# Tuning a minibinder against an EfeO-type cupredoxin-like domain

The binder covers a patch made mostly of loops on its target, an EfeO-type cupredoxin-like domain-containing protein from Alphaproteobacteria. Aromatic rings, prolines and alanines offer surfaces for packing, while an asparagine and several arginines offer polar partners.

Target sequence: MPLSRRQFLLAASIAPFSAGLATSANATTTHEVSIEGFAFSPASLSIAAGDTVTFTNNDAAPHTATAQSAGLDTGTLNSGDSESLTFNTPGTFAYRCRFHPAMRGTVTVT

Starting sequence of the 82-residue helical minibinder: SAIERVRRRLPSPKQRAVMIQYLRAVESERAQRRIADRVLRAVRALGPPPASPKEDQRQLIRYMEIGGRAEEEVEAEEAAAQ

Here is the predicted structure of the unmutated complex.
């Protein structure tokens, strides 16, 4: 019995997955968004459901990436901080910096 | 100008540099003025310069929040005028 994955439970299987059944459909991609010059780069990002976006603040100023309609928020990123948001629901999610409302981006999840 | 007022009145070198960078990124002159007005009012209310790096950062976060709300107000006013 493999102890390394307590989530043998449960994730996608109503029946248990075999240890070798982790498919590319379960593999997720992490995407990078840089925060620099009071802007998100890239400002528009297309990802798959289940993917993660990592925001890295390269400014001296504090920033957030907040997707109000999705209930997603990095919280305050001080200079050099990174935080990740996972997007499980298909849709288009507008987000902005809570401190600087002109700093906007979108994540399109398919 | 909003930038010259911030340069003259904001006591922390870090806070000055960050706030000037912010103001330069703001395209609306009305928004620049509103941001500077609100932040400098808060600076006057807080009193002396920060005594530690942690307080310096804490004040900076507060000024970013104040500036962002001011910018959002101007954005909403301009949208309503259309």

The binder's second helix lies against target Phe38, Ala60, Ala61 and His100. Its fourth helix runs from target Asn78, across Pro62, Phe99 and Pro101, and pairs glutamates with target Arg96, Arg98 and Arg104.

A script chooses each candidate's mutations, which are applied to the best design so far and judged against it. All structures and binding changes here are computational predictions, not experimental observations.

## G68I

The G68I mutation is predicted to destabilize the complex strongly. Binder Gly68, in the fourth helix, forms a backbone-to-backbone hydrogen bond with target Phe99. Such a close approach probably leaves no room for branched isoleucine, although the candidate has no reliable bound structure to confirm this.

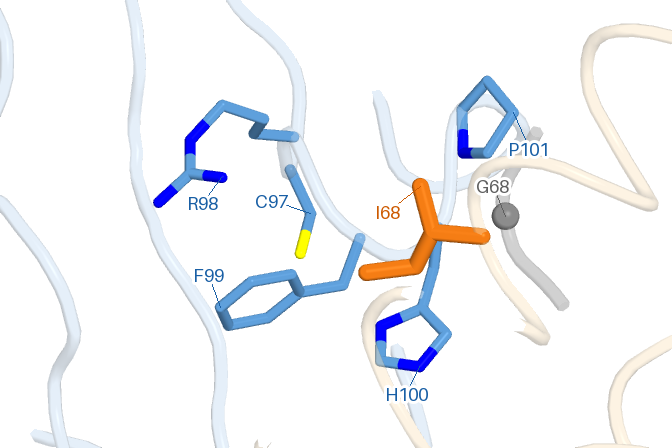
G68I overlaid on the earlier pose near target Phe99 and Pro101, with the old residue gray, the new one orange and target residues blue. Throughout, dashed lines are the polar contacts of just the one model drawn; the description keeps to bonds found in a majority of the models.

## G68V and E72W

Together, G68V and E72W bring a large predicted destabilization. Valine puts a branched side chain at the same close approach to target Phe99, while tryptophan replaces a glutamate that only grazes target Arg96 and Pro101. Crowding is plausible, but the binder's placement is uncertain and either mutation could contribute.

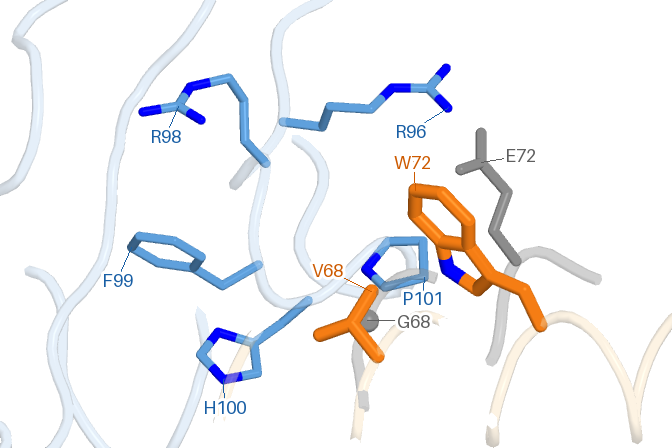
G68V and E72W with target Arg96, Phe99 and Pro101.

## L60F and G68I

Combining L60F with G68I is also predicted to destabilize the complex severely, leaving no dependable bound arrangement. Binder Leu60, in the fourth helix, originally rests on target Pro62. Since G68I alone fares similarly, we learn only that phenylalanine does not rescue it.

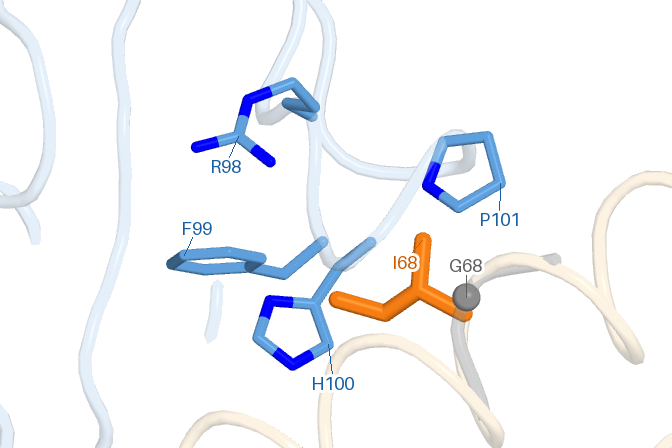
G68I superimposed on the earlier pose beside target Phe99 and Pro101.

## Q57V

With Q57V, the complex is predicted to be far less stable. Binder Gln57, early in the fourth helix, hydrogen-bonds to target Asn78. Valine's side chain cannot form that bond, which may explain why the binder no longer settles into a clear position.

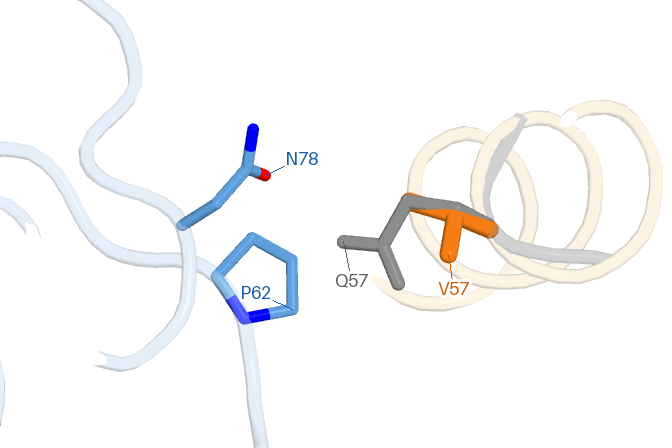
Q57V overlaid on the earlier pose with target Pro62 and Asn78.

## Q21I and L60E

The pair Q21I and L60E is predicted to destabilize the complex greatly. Binder Gln21, in the second helix, lies against target Phe38, and binder Leu60 covers target Pro62. Burying a charge against proline could be costly, as could branching beside the phenylalanine, but the new contacts cannot be assigned.

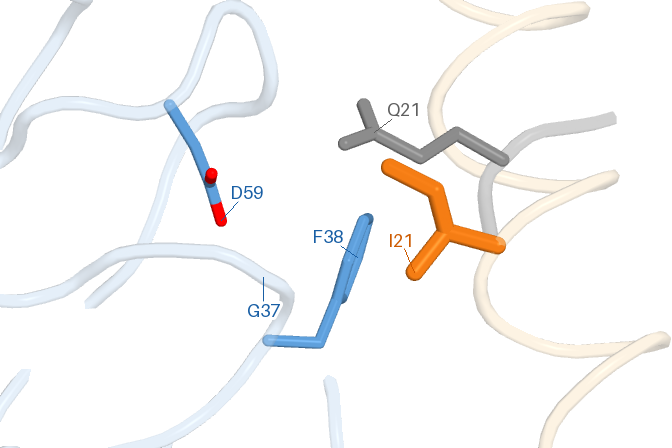
Q21I placed on the earlier pose near target Gly37 and Phe38.

## L60F and M64R

A large destabilization is predicted for L60F with M64R. Binder Met64 fits among target Pro62, Phe99 and His100, next to binder Leu60. Arginine would bring charge into this mostly nonpolar contact, and phenylalanine would add rigid bulk. Without a trustworthy structure, both remain suspects.

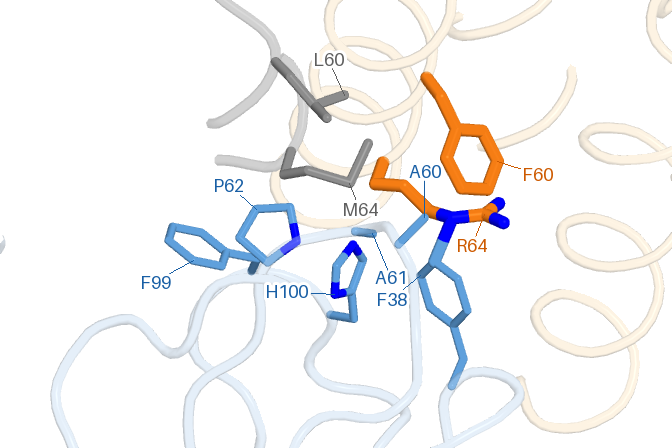
L60F and M64R with target Pro62, Phe99 and His100.

## Q57N and G68A

Q57N and G68A together are predicted to stabilize the complex. Binder Asn57 keeps the hydrogen bond to target Asn78 using a shorter amide side chain. Binder Ala68 trades glycine's backbone hydrogen bond for packing against target Phe99 and Pro101, while binder Glu75 loses its salt bridge to target Arg96.

A methyl group may fill a space too tight for valine or isoleucine, and alanine also favors helices more than glycine does. Neither mutation is tested alone, so the credit belongs to the pair, and both are carried forward.

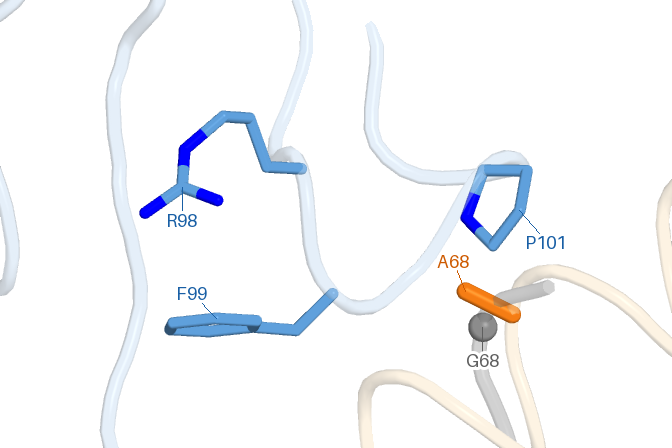
G68A beside target Arg98, Phe99 and Pro101.

## V26T and R41D

The candidate with V26T and R41D is predicted to destabilize the complex. Binder position 26 lies in a loop and position 41 in the third helix. Neither touches the target consistently before or after, so the contacts do not explain the loss.

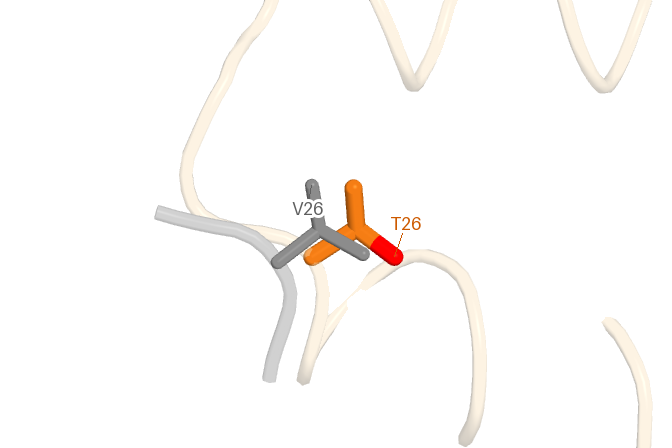
V26T, with no target residue near enough to be drawn.

## E27P and I61V

Introducing E27P and I61V is predicted to destabilize the complex sharply. Binder Val61 meets target Pro62 and Phe99 just as isoleucine does, loop position 27 remains without a lasting target contact, and binder Met64 gains packing against target His100. These contacts hardly explain the result. Proline may distort the loop, or the smaller valine may pack less snugly.

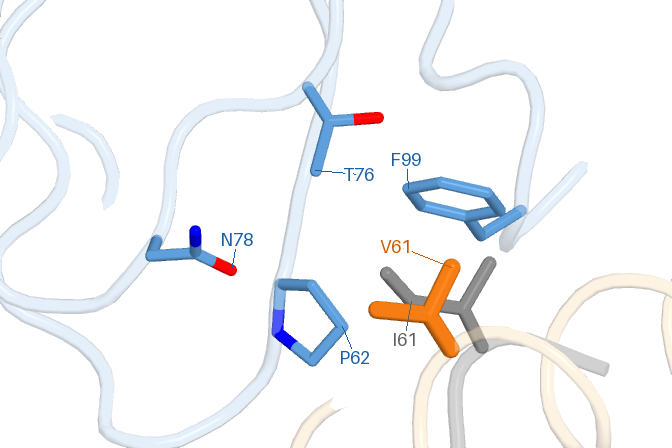
I61V with target Pro62, Thr76, Asn78 and Phe99.

## Q21Y and N57L

For Q21Y with N57L, the prediction is strong destabilization. Leucine removes the amide that bonds to target Asn78, echoing Q57V, while tyrosine adds a large ring where binder Gln21 meets target Phe38. Either could be responsible, and no reliable binding geometry emerges.

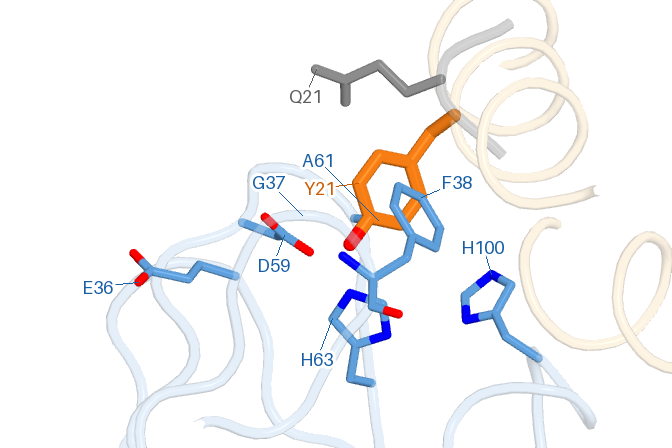
Q21Y overlaid on the earlier pose near target Phe38, Ala61 and His100.

## V18I

On its own, V18I is predicted to stabilize the complex. Binder position 18, in the second helix, contacts target Ala60 and Ala61 with either side chain. Isoleucine's extra carbon probably covers these small nonpolar residues more fully. Ile18 joins Asn57 and Ala68 in the best design so far.

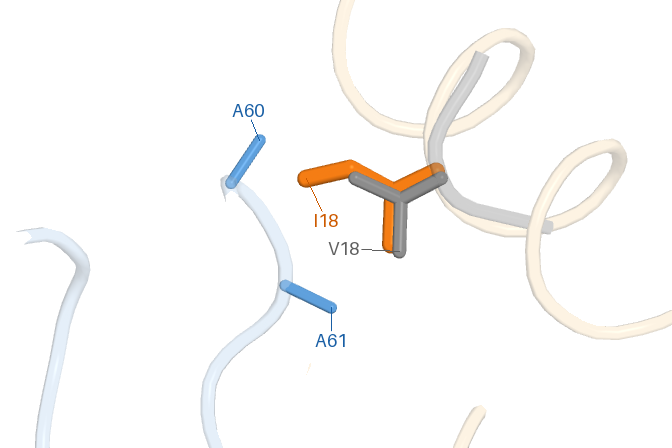
V18I against target Ala60 and Ala61.

## Y22R

Y22R is predicted to destabilize the complex substantially. Binder Tyr22, in the second helix, sets its ring against target Phe38 and His100. Flexible, charged arginine is probably a poor substitute between these rings, though its own placement is unresolved.

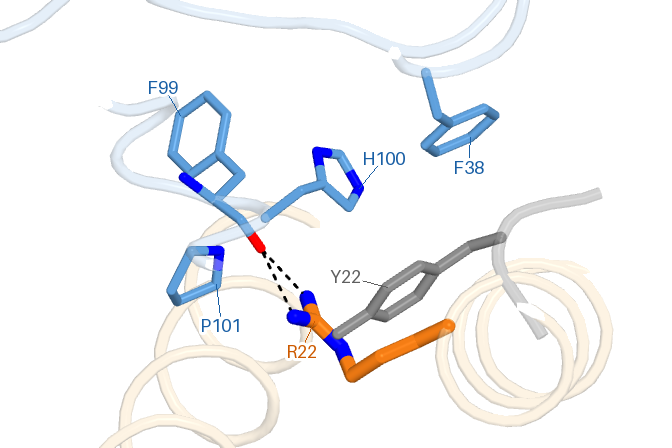
Y22R near target Phe38 and His100.

## I18V and R44E

Pairing I18V with R44E gives a predicted destabilization. Binder Val18 now touches only target Ala61, losing Ala60, while binder position 44, in the third helix, has no persistent target contact with either charge. This agrees with the earlier preference for isoleucine, although R44E may also contribute.

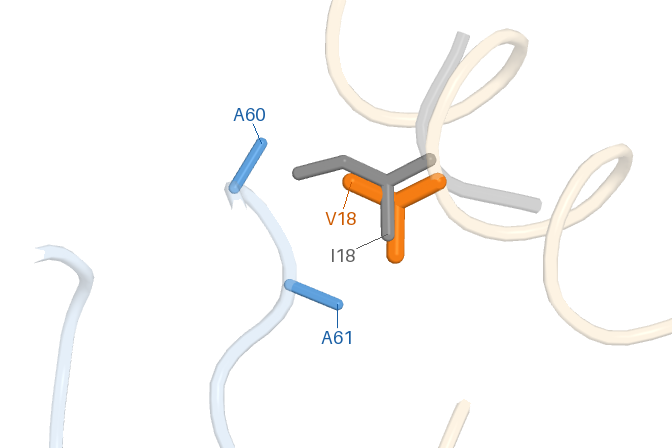
I18V beside target Ala60 and Ala61.

## M64A and E71P

M64A and E71P are predicted to destabilize the complex heavily, and the bound arrangement becomes uncertain. Alanine removes most of the side chain that covers target Pro62 and Phe99. Proline replaces a glutamate resting on target Pro101 and, lacking a backbone amide hydrogen, may disrupt the binder's fourth helix.

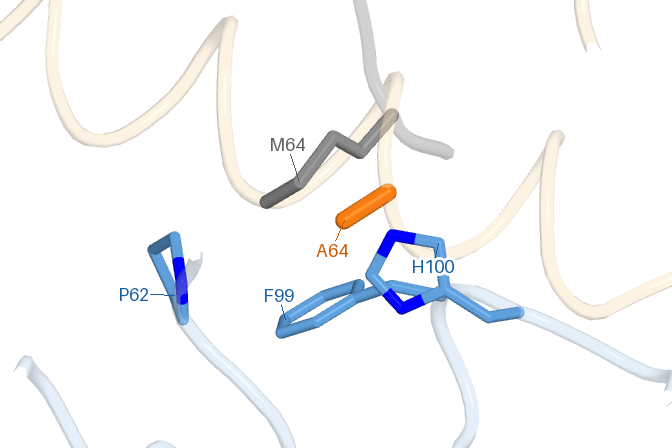
M64A superimposed on the earlier pose with target Pro62, Phe99 and His100.

## Q21V

The single mutation Q21V is predicted to destabilize the complex. Binder Val21 still contacts target Phe38, so keeping a contact does not guarantee keeping its quality. Glutamine's longer side chain may lie better along the ring, and it is also better suited to a helix.

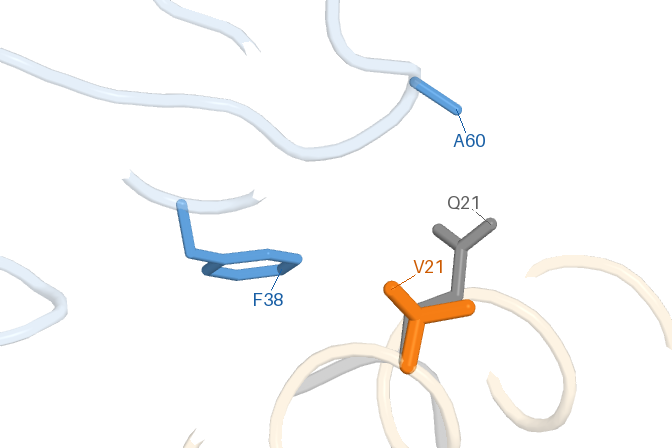
Q21V with target Phe38 and Ala60.

## E65I and E71Y

A large predicted destabilization follows E65I with E71Y. Binder Ile65 keeps the packing against target Phe99 but forfeits the salt bridge to Arg98. Binder Tyr71 retains target Pro101 and also reaches Ala102.

Elsewhere, binder Tyr22 gains a hydrogen bond to the target Phe99 backbone, and binder Glu75 regains target Arg96. However, binder Ile18 leaves target Ala60 and Ala61, and Tyr22 leaves target Phe38. The binder appears to shift, with the new contacts failing to compensate for those lost.

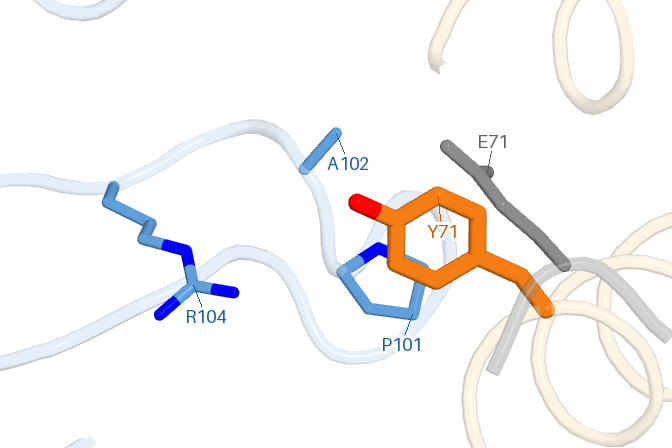
E71Y near target Pro101, Ala102 and Arg104.

## L60W and A68I

With L60W and A68I, the complex is predicted to be greatly destabilized. Tryptophan enlarges the residue facing target Pro62, and isoleucine replaces the methyl group tucked against target Phe99 and Pro101. No credible placement results, as with every branched residue tried at binder position 68, so tryptophan's own effect is unknown.

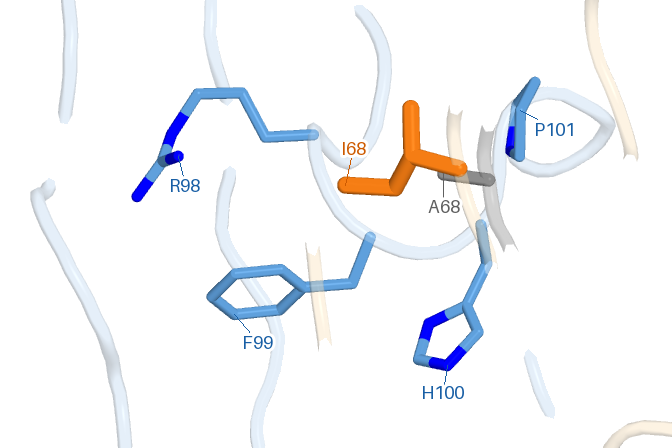
A68I placed on the earlier pose beside target Phe99 and Pro101.

## Y22F and E75P

Y22F combined with E75P is predicted to destabilize the complex strongly. Binder Phe22 preserves the ring contacts with target Phe38 and His100, whereas binder Pro75 loses the salt bridge to target Arg104 and makes no lasting contact. Proline in the fourth helix is the likelier cause, but losing the tyrosine hydroxyl may matter too.

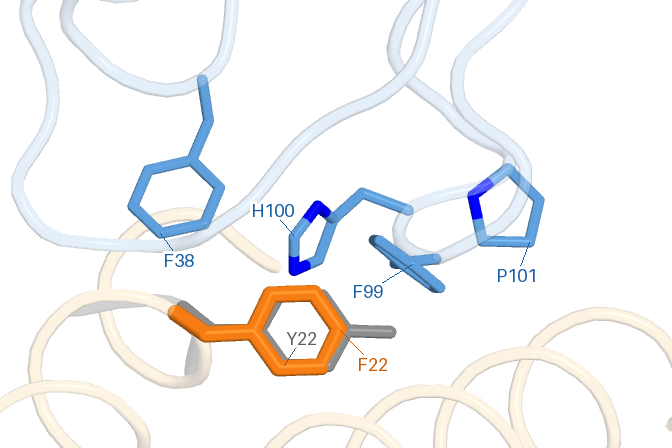
Y22F with target Phe38 and His100.

## A25L and L46E

The combination of A25L and L46E is predicted to stabilize the complex. Binder Leu25, in the second helix, offers target Phe38 a larger nonpolar partner than alanine does. Binder position 46, in the third helix, has no regular target contact before or after.

Binder Tyr22 now packs against target Ala102 and hydrogen-bonds to its backbone, and binder Glu75 recovers its salt bridge to target Arg96. Better coverage of target Phe38 is a plausible cause, but the two mutations are not separated. Both are kept.

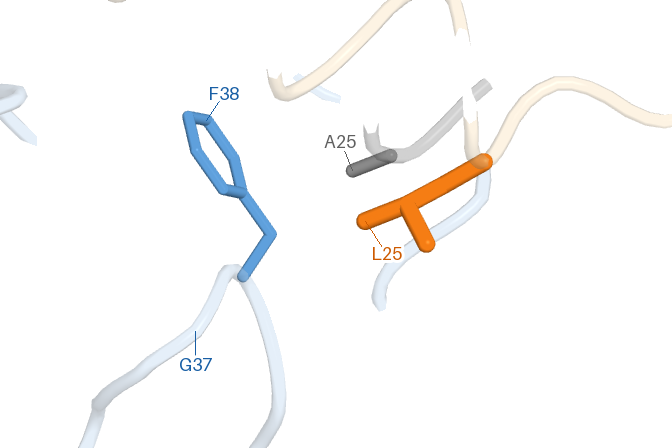
A25L beside target Gly37 and Phe38.

## The final design

The best design overall carries V18I, A25L, L46E, Q57N and G68A. It is predicted to form a far more stable complex than the starting design, and its interface is modelled with confidence. That interface also includes a hydrogen bond from binder Arg69 to the target Arg98 backbone, and packing of binder Glu72 against target Pro101.

Final sequence: SAIERVRRRLPSPKQRAIMIQYLRLVESERAQRRIADRVLRAVRAEGPPPASPKEDNRQLIRYMEIGARAEEEVEAEEAAAQ

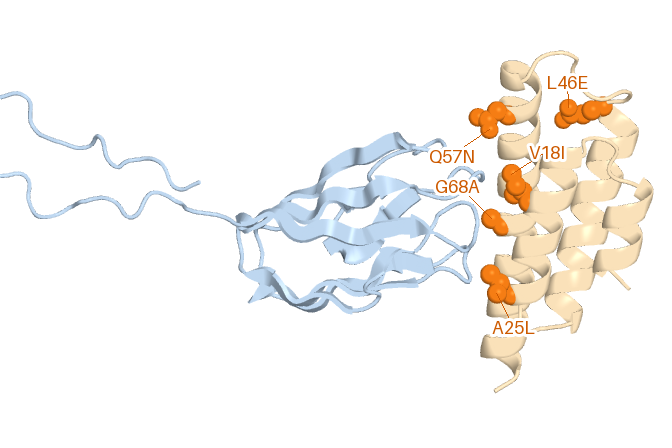
The whole final complex, with the target pale blue, the binder pale orange and side chains that differ from the start as orange spheres.

## What this target wants from a binder

The predictions favor nonpolar side chains sized to each part of the loop surface. On the binder's second helix, that means Ile18 over target Ala60 and Ala61, with Gln21, aromatic Tyr22 and Leu25 around target Phe38. On the fourth helix, binder Leu60, Ile61 and Met64 together cover target Pro62 and Phe99, while position 68 appears to need a small residue such as alanine.

Around this core, the favored designs keep an amide at binder position 57 for target Asn78, and glutamates at binder positions 65 and 75 for the target's arginines.

The clearest things to avoid, from single mutations in the binder, are isoleucine at 68, valine at 21 or 57, and arginine at 22. Paired mutations suggest, less directly, that the predictions also disfavor charge at 60 or 64, trimming the side chains at 61 or 64, and proline in the fourth helix.